Engineer: The target is antibiotic biosynthesis monooxygenase from Gaiella sp., possibly just one domain of it.

Target sequence: MFARVTTYELEEGRASESIDVFEPAIGRIRDLDGFVDAYFLVERDGRHAVTMTLWETLDTMERSRVSASSARTEAARDAGAEVTSTYELEVGIHSGASDAGRAMLGGRSRM

Starting minibinder: DLVTEEERRLLQHLRRFIIETYEEIRELAQAPDADSPESQRKLRRYYRHLRQGQNEYLDAVDLIRERIRRAAAA

Computed backbone of the complex, before any changes:
């Protein structure tokens, strides 16, 4: 499983506007082959934000690069966000608390 | 040796973003209120967006070259 992580610096007081910009882009990304999950994280009372998108394979993450670039350029144009870093990573550890209902018999839903 | 369709679309997207950002900088710099503090803040931000697009374009070219080199070595 693979992740693309992008960090942003927002203009003060624009966290909710950034959510409105990113929500439709994430909606389009979720239909792509190999998509697993996505998060848009905002710092409460601050200027930092993070996107994390999860992909089944390296190939599906790499094929999603145009969609990720579109999201970054849309954020810059529409929310005034500044991209501070982007990383493409392999997930080393994945543990989901939401799978606790499976009685935790040695399984995680995504691994 | 050939660039994939996804890679071609990525480079086209980034080229468009760079050109559009440059055009917005030109318009702001030519506006009657270009010297205002607000316009100068926007200009600095747009120059950062231009740099973002240029850096992403160079990174994309490097990733494409690496893929082609690895395919040729296999």
């Amino acid at each position: 499983m693979f992740a693309r992580v992008t960090t942003y610096e927002l203009e003060e007081g624009r966290a909710s506007e950034s959510i409105d910009v990113f929500e439709p882009a994430i909606g389009r990304i979720r239909d792509l082959d190999g998509f697993v999950d996505a998060y848009f994280l905002v710092e409460r009372d601050g200027r930092h934000a993070v996107t994390m998108t999860l992909w089944e394979t390296l190939d599906t993450m790499e094929r999603s690069r145009v969609s990720a670039s579109s999201a970054r350029t849309e954020a810059a144009r529409d929310a005034g966000a500044e991209v501070t870093s982007t990383y493409e990573l392999e997930v080393g550890i994945h543990s989901g608390a939401s799978d606790a209902g499976r009685a935790m018999l040695g399984g995680r839903s995504r691994m | 040796d050939l660039v994939t369709e996804e890679e071609r679309r990525l480079l086209q997207h980034l080229r468009r973003f760079i050109i559009e950002t440059y055009e917005e900088i030109r318009e702001l710099a030519q506006a009657p209120d270009a010297d205002s503090p607000e316009s100068q803040r926007k200009l600095r931000r747009y120059y950062r967006h231009l740099r973002q697009g240029q850096n992403e374009y160079l990174d994309a070219v490097d990733l494409i070259r690496e893929r082609i080199r690895r395919a040729a070595a296999a």

Analyst: All structures and binding effects here are computed predictions, and none of these binders has been made or tested.

Engineer: What does p.Leu14Ile do in the binder's first helix?

Analyst: It is predicted to stabilize the complex greatly and becomes the running best. Leu14 only grazes the target's Ser69, whereas isoleucine rests against Ser70, and the pose shifts. Binder Leu10 trades target Arg65 and Val66 for Ser67, and binder Glu6 leaves Arg63. The binder's His13 gains contact with target Arg28 and a hydrogen bond to Glu74. Isoleucine's branching near the backbone may favor this new seating.

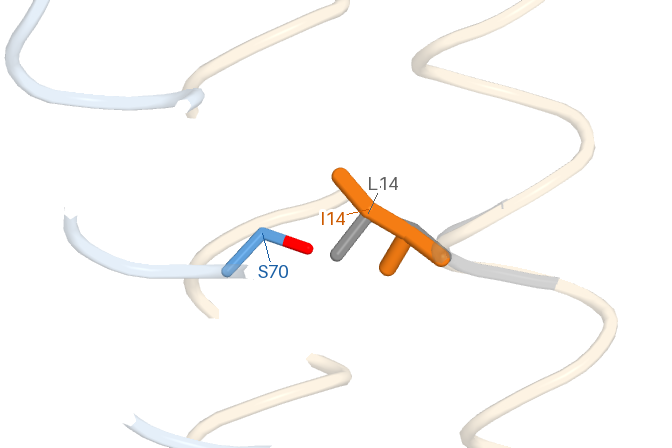
Binder p.Leu14Ile beside target Ser70, with the old binder laid onto the new pose, the old side chain gray, the new one orange and target residues blue. Throughout, dashed lines are the polar contacts of just the one model drawn; the discussion ignores those that don't recur across predictions.

Engineer: And p.Glu20Leu with p.Arg48Tyr, one in each helix?

Analyst: This variant is predicted to bind more weakly than the running best. Binder Glu20, though near the like-charged target Glu74, forms a salt bridge with Arg77; leucine makes no lasting contact. Binder Arg48 gives up its bridge to target Glu82, and tyrosine merely brushes Val83. Leu10 also slips off target Ser67. The two mutations' effects can't be separated.

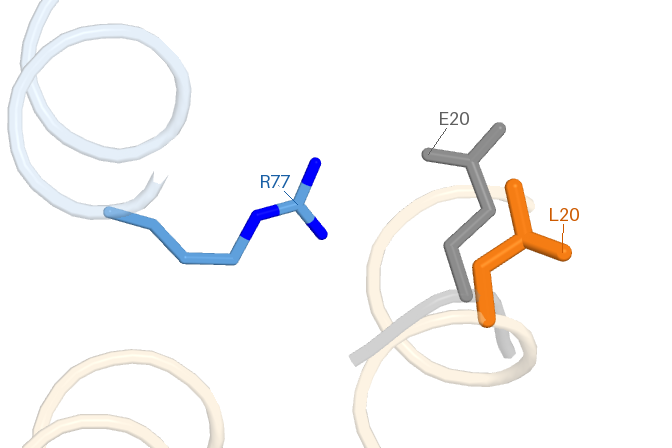
Binder p.Glu20Leu near target Arg77.

Engineer: What about p.His13Phe plus p.Thr21Glu in the first helix?

Analyst: The prediction is much weaker binding, with no reliable placement of the binder. In the running best, His13 hydrogen-bonds to target Arg28 and Glu74, and Thr21 to target Arg77. Phenylalanine lacks histidine's polar atoms, and glutamate is longer than threonine and charged, so either could be responsible.

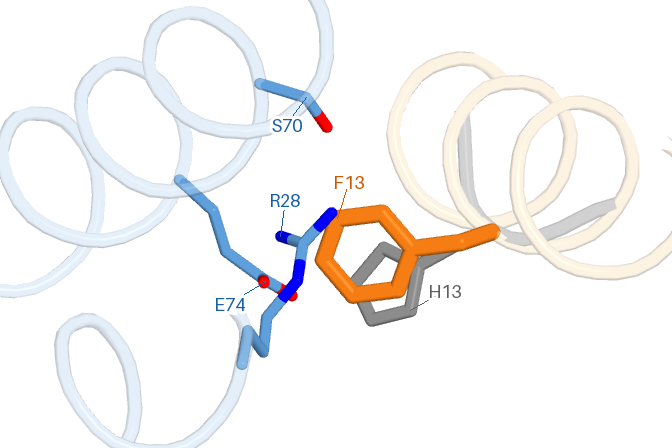
Binder p.His13Phe laid onto the earlier pose, with target Arg28, Ser70 and Glu74.

Engineer: How does p.His49Tyr fare in the second helix?

Analyst: Tighter binding is predicted, making this the running best. Tyrosine keeps histidine's contacts with target Ala76 and Arg77 and adds hydrogen bonds to the backbone of Ala76 and of Ala81, in the adjoining loop. Its longer reach and hydroxyl probably explain the gain, even though binder Arg45 loses touch with target Gly80.

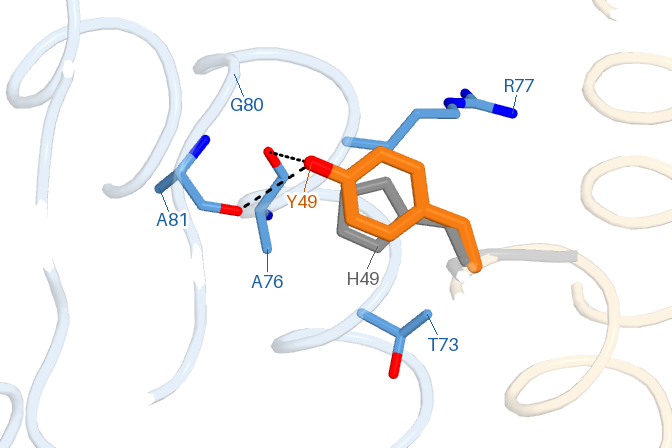
Binder p.His49Tyr among target Thr73, Ala76, Arg77, Gly80 and Ala81.

Engineer: Back in the first helix, what happens with p.Phe17Val?

Analyst: It is predicted to destabilize the complex severely. Phe17 lies across Thr73, Glu74 and Arg77 of a target helix. Valine keeps the backbone hydrogen bond to Arg77 but nestles only against Glu74, and binder Ile14 loses target Ser70. New contacts from binder His13 and Arg45 apparently can't replace the ring's coverage.

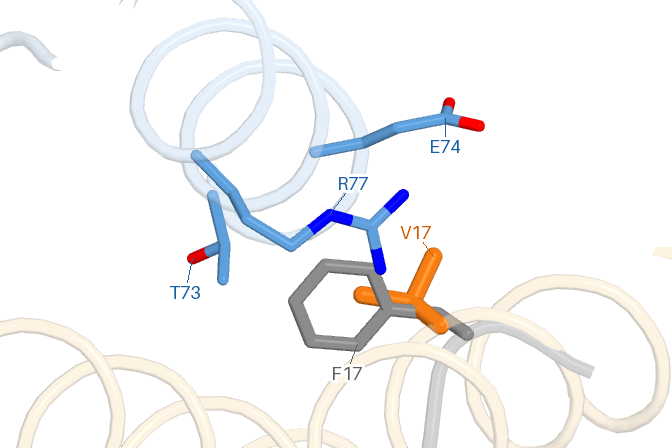
Binder p.Phe17Val facing target Thr73, Glu74 and Arg77.

Engineer: And p.Tyr46Arg in the second helix?

Analyst: That variant is expected to bind more weakly. Tyr46 leans on the target's Arg77, while arginine finds no stable partner. It likely loses useful ring contact and brings positive charge toward another positive side chain.

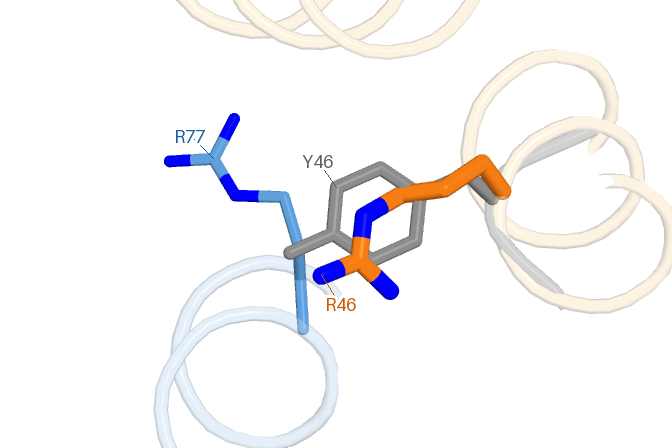
Binder p.Tyr46Arg near target Arg77.

Engineer: What does p.Leu10Glu do, early in the first helix?

Analyst: It is predicted to destabilize the complex. Leu10 only skims target Arg28, Val66, Ser67 and Ser70, while glutamate settles against Ser67 and hydrogen-bonds to it. The contacts don't explain the loss, though stripping water from a charged group may be costly.

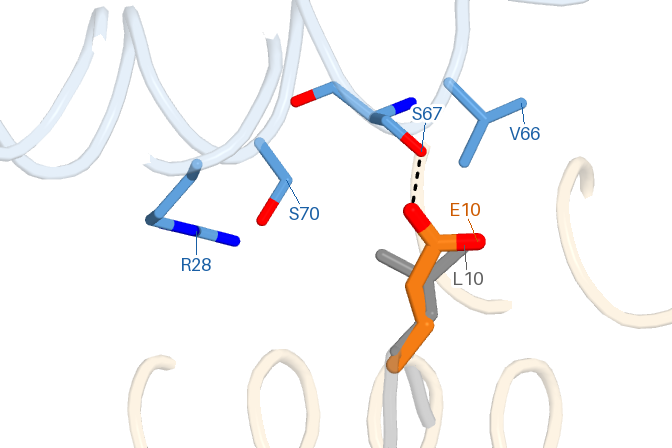
Binder p.Leu10Glu with target Arg28, Val66, Ser67 and Ser70.

Engineer: How about p.Phe17Trp?

Analyst: Far weaker binding is predicted, and the binder's position becomes uncertain. Tryptophan is aromatic too, but its double ring may not fit where phenylalanine meets target Thr73, Glu74 and Arg77.

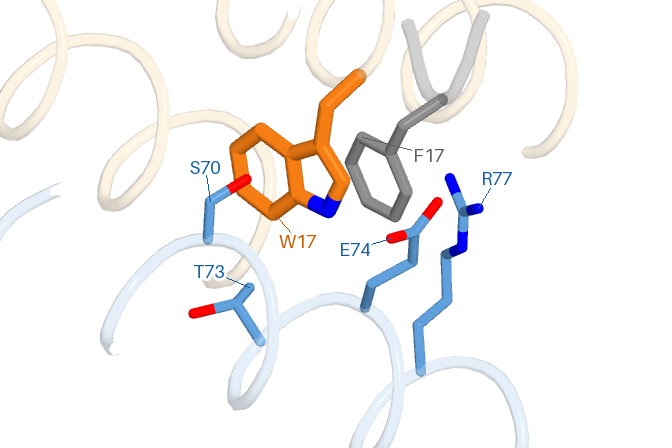
Binder p.Phe17Trp with target Ser70, Thr73, Glu74 and Arg77.

Engineer: And p.Phe17Gly together with p.Leu63Ile, late in the second helix?

Analyst: The pair is predicted to destabilize the complex sharply. Position 63 touches target Val66 with either side chain. Glycine, however, loses all of Phe17's contacts, and binder Tyr46 comes away from target Arg77. Given the valine result, the missing ring is the likelier cause, although this variant doesn't isolate it.

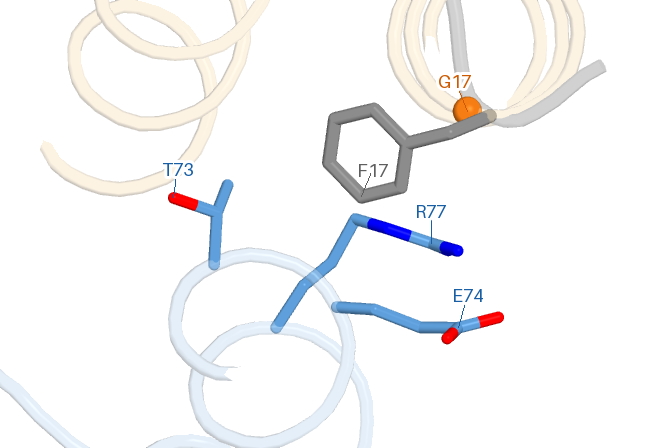
Binder p.Phe17Gly opposite target Thr73, Glu74 and Arg77.

Engineer: What comes of p.Phe17Glu?

Analyst: It is predicted to bind much more weakly, and no dependable pose emerges. Glutamate could in principle pair with target Arg77, but it removes the ring and would sit near the negative Glu74. This position seems to need phenylalanine's size and shape.

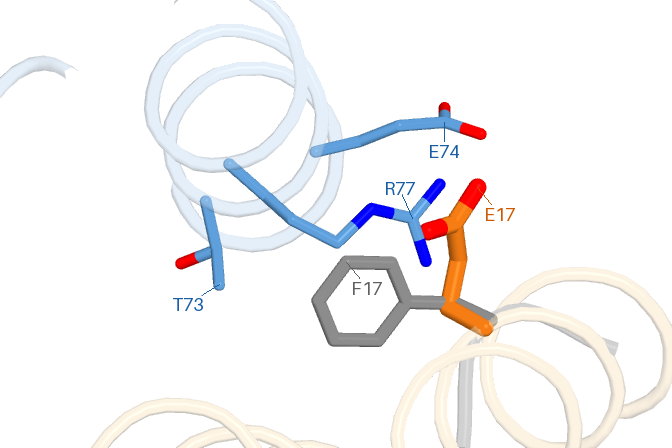
Binder p.Phe17Glu laid onto the earlier pose, with target Thr73, Glu74 and Arg77.

Engineer: What about p.Arg48Ala with p.Glu56Asp, both in the second helix?

Analyst: Together they are predicted to stabilize the complex, and both are carried into the running best. Alanine drops the salt bridge to target Glu82. Glu56 hydrogen-bonds to target Ser69 and Thr73; the shorter aspartate keeps Ser69 and bonds to the backbone of Ser70 instead. Binder Tyr49 gains contact with target Thr73 and binder Gln52 bonds to Ser69, while Phe17 loses its backbone bond to Arg77. The helix may sit more snugly, but neither mutation can be credited alone.

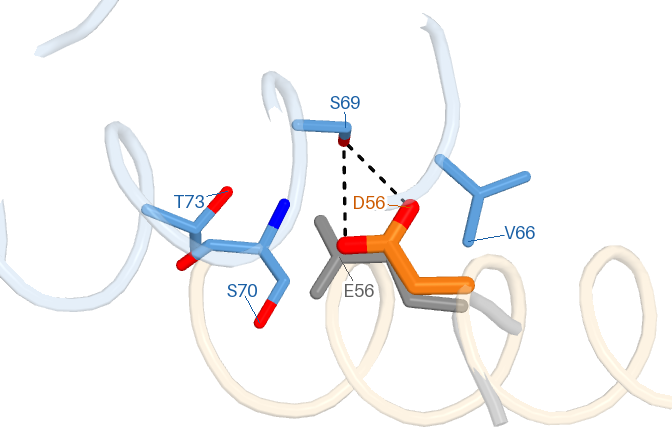
Binder p.Glu56Asp with target Val66, Ser69, Ser70 and Thr73.

Engineer: And p.Thr21Ala combined with p.Tyr49Asp?

Analyst: A large destabilization is predicted. Alanine can't make Thr21's hydrogen bond to target Arg77. Aspartate hardly reaches target Thr73 and Arg77, and loses tyrosine's bonds to the Ala76 and Ala81 backbone. Binder Arg45 picks up a bond to that Ala81 backbone, apparently too little compensation. Both mutations may contribute.

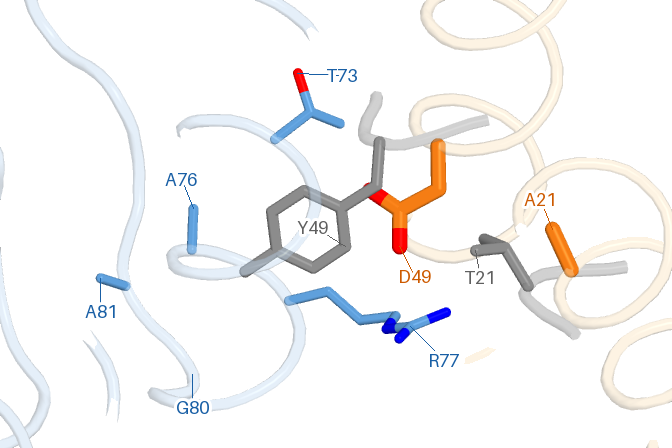
Binder p.Tyr49Asp and p.Thr21Ala with target Thr73, Ala76, Arg77, Gly80 and Ala81.

Engineer: How do p.Ile14Phe and p.Glu20Leu fare together?

Analyst: This variant is predicted to bind far more weakly, with no trustworthy docking. Phenylalanine may be too bulky where Ile14 meets target Ser70, and leucine can't form Glu20's salt bridge with target Arg77. Their shares are unresolved.

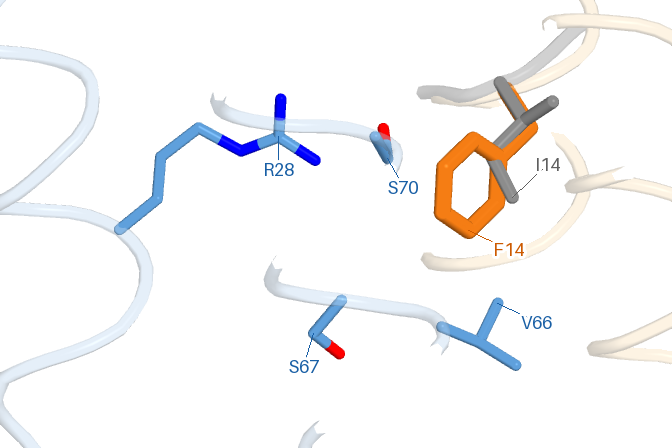
Binder p.Ile14Phe laid onto the earlier pose, with target Arg28, Val66, Ser67 and Ser70.

Engineer: What does p.Thr21Asp do?

Analyst: It is predicted to destabilize the complex greatly. Threonine's hydrogen bond to target Arg77 becomes a salt bridge, but binder His13, Ile14 and Phe17 lose their close fit against target Glu74, Ser70 and Thr73, respectively. The new pairing may draw the first helix out of position.

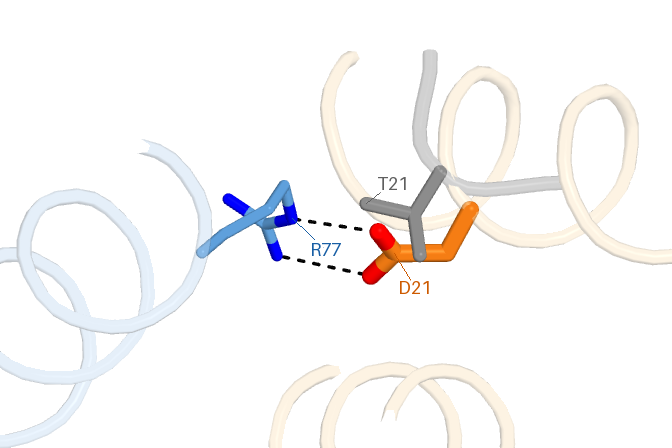
Binder p.Thr21Asp beside target Arg77.

Engineer: And p.Ala72Leu, near the binder's C-terminus?

Analyst: Predicted binding is essentially unchanged, so the running best stands. Neither side chain engages the target, so the extra hydrophobic surface presumably has nothing to meet.

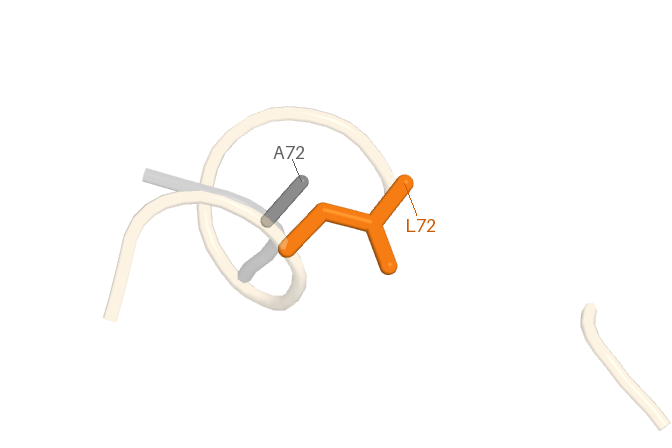
Binder p.Ala72Leu, with no target residue close enough to draw.

Engineer: What about p.His13Asp?

Analyst: It is predicted to leave the complex about as stable, and isn't kept. Aspartate loses histidine's hydrogen bonds to target Arg28 and Glu74 and only brushes Arg28. Those bonds seem dispensable, or attraction to the arginine may offset their loss.

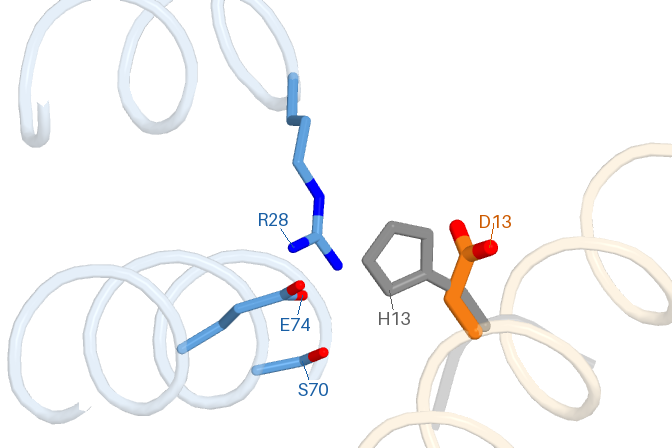
Binder p.His13Asp with target Arg28, Ser70 and Glu74.

Engineer: And p.Glu20Asp?

Analyst: No real change in binding is predicted, and the running best stays. The shorter side chain gives up the salt bridge and only grazes target Arg77, while binder His13 loses some contact with Glu74. Aspartate also escapes the close approach to that like-charged target residue, which may even things out.

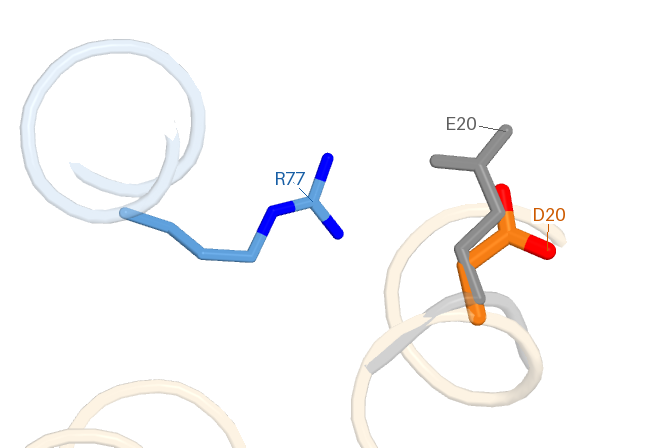
Binder p.Glu20Asp near target Arg77.

Engineer: Which design is best overall?

Analyst: The one carrying p.Leu14Ile, p.Arg48Ala, p.His49Tyr and p.Glu56Asp. It is predicted to bind much more tightly than the start, with a confidently modelled interface.

Final sequence: DLVTEEERRLLQHIRRFIIETYEEIRELAQAPDADSPESQRKLRRYYAYLRQGQNDYLDAVDLIRERIRRAAAA

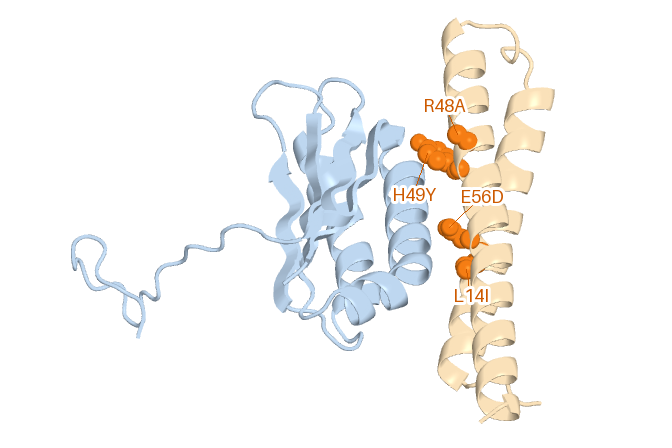
The final complex, target pale blue and binder pale orange, with side chains that differ from the start as orange spheres.

Engineer: What does this target want from a binder?

Analyst: The predictions favor a close fit along the target helix from Val66 to Arg77. On the binder's first helix, that means branched isoleucine at 14 against Ser70, phenylalanine at 17 across Thr73, Glu74 and Arg77, and small, neutral threonine at 21 bonding to Arg77. On the second, they favor tyrosine at 46 against Arg77 and tyrosine at 49 reaching the target backbone. Short, polar aspartate at 56 suits target Ser69 and Ser70, though it appears only alongside alanine at 48.

Binder positions 13 and 20 tolerate aspartate, and leucine at 72 adds nothing. The predictions argue against smaller, larger or charged replacements for Phe17, arginine at 46, glutamate at 10 and aspartate at 21. A new hydrogen bond or salt bridge doesn't guarantee tighter predicted binding, particularly when the surrounding fit loosens.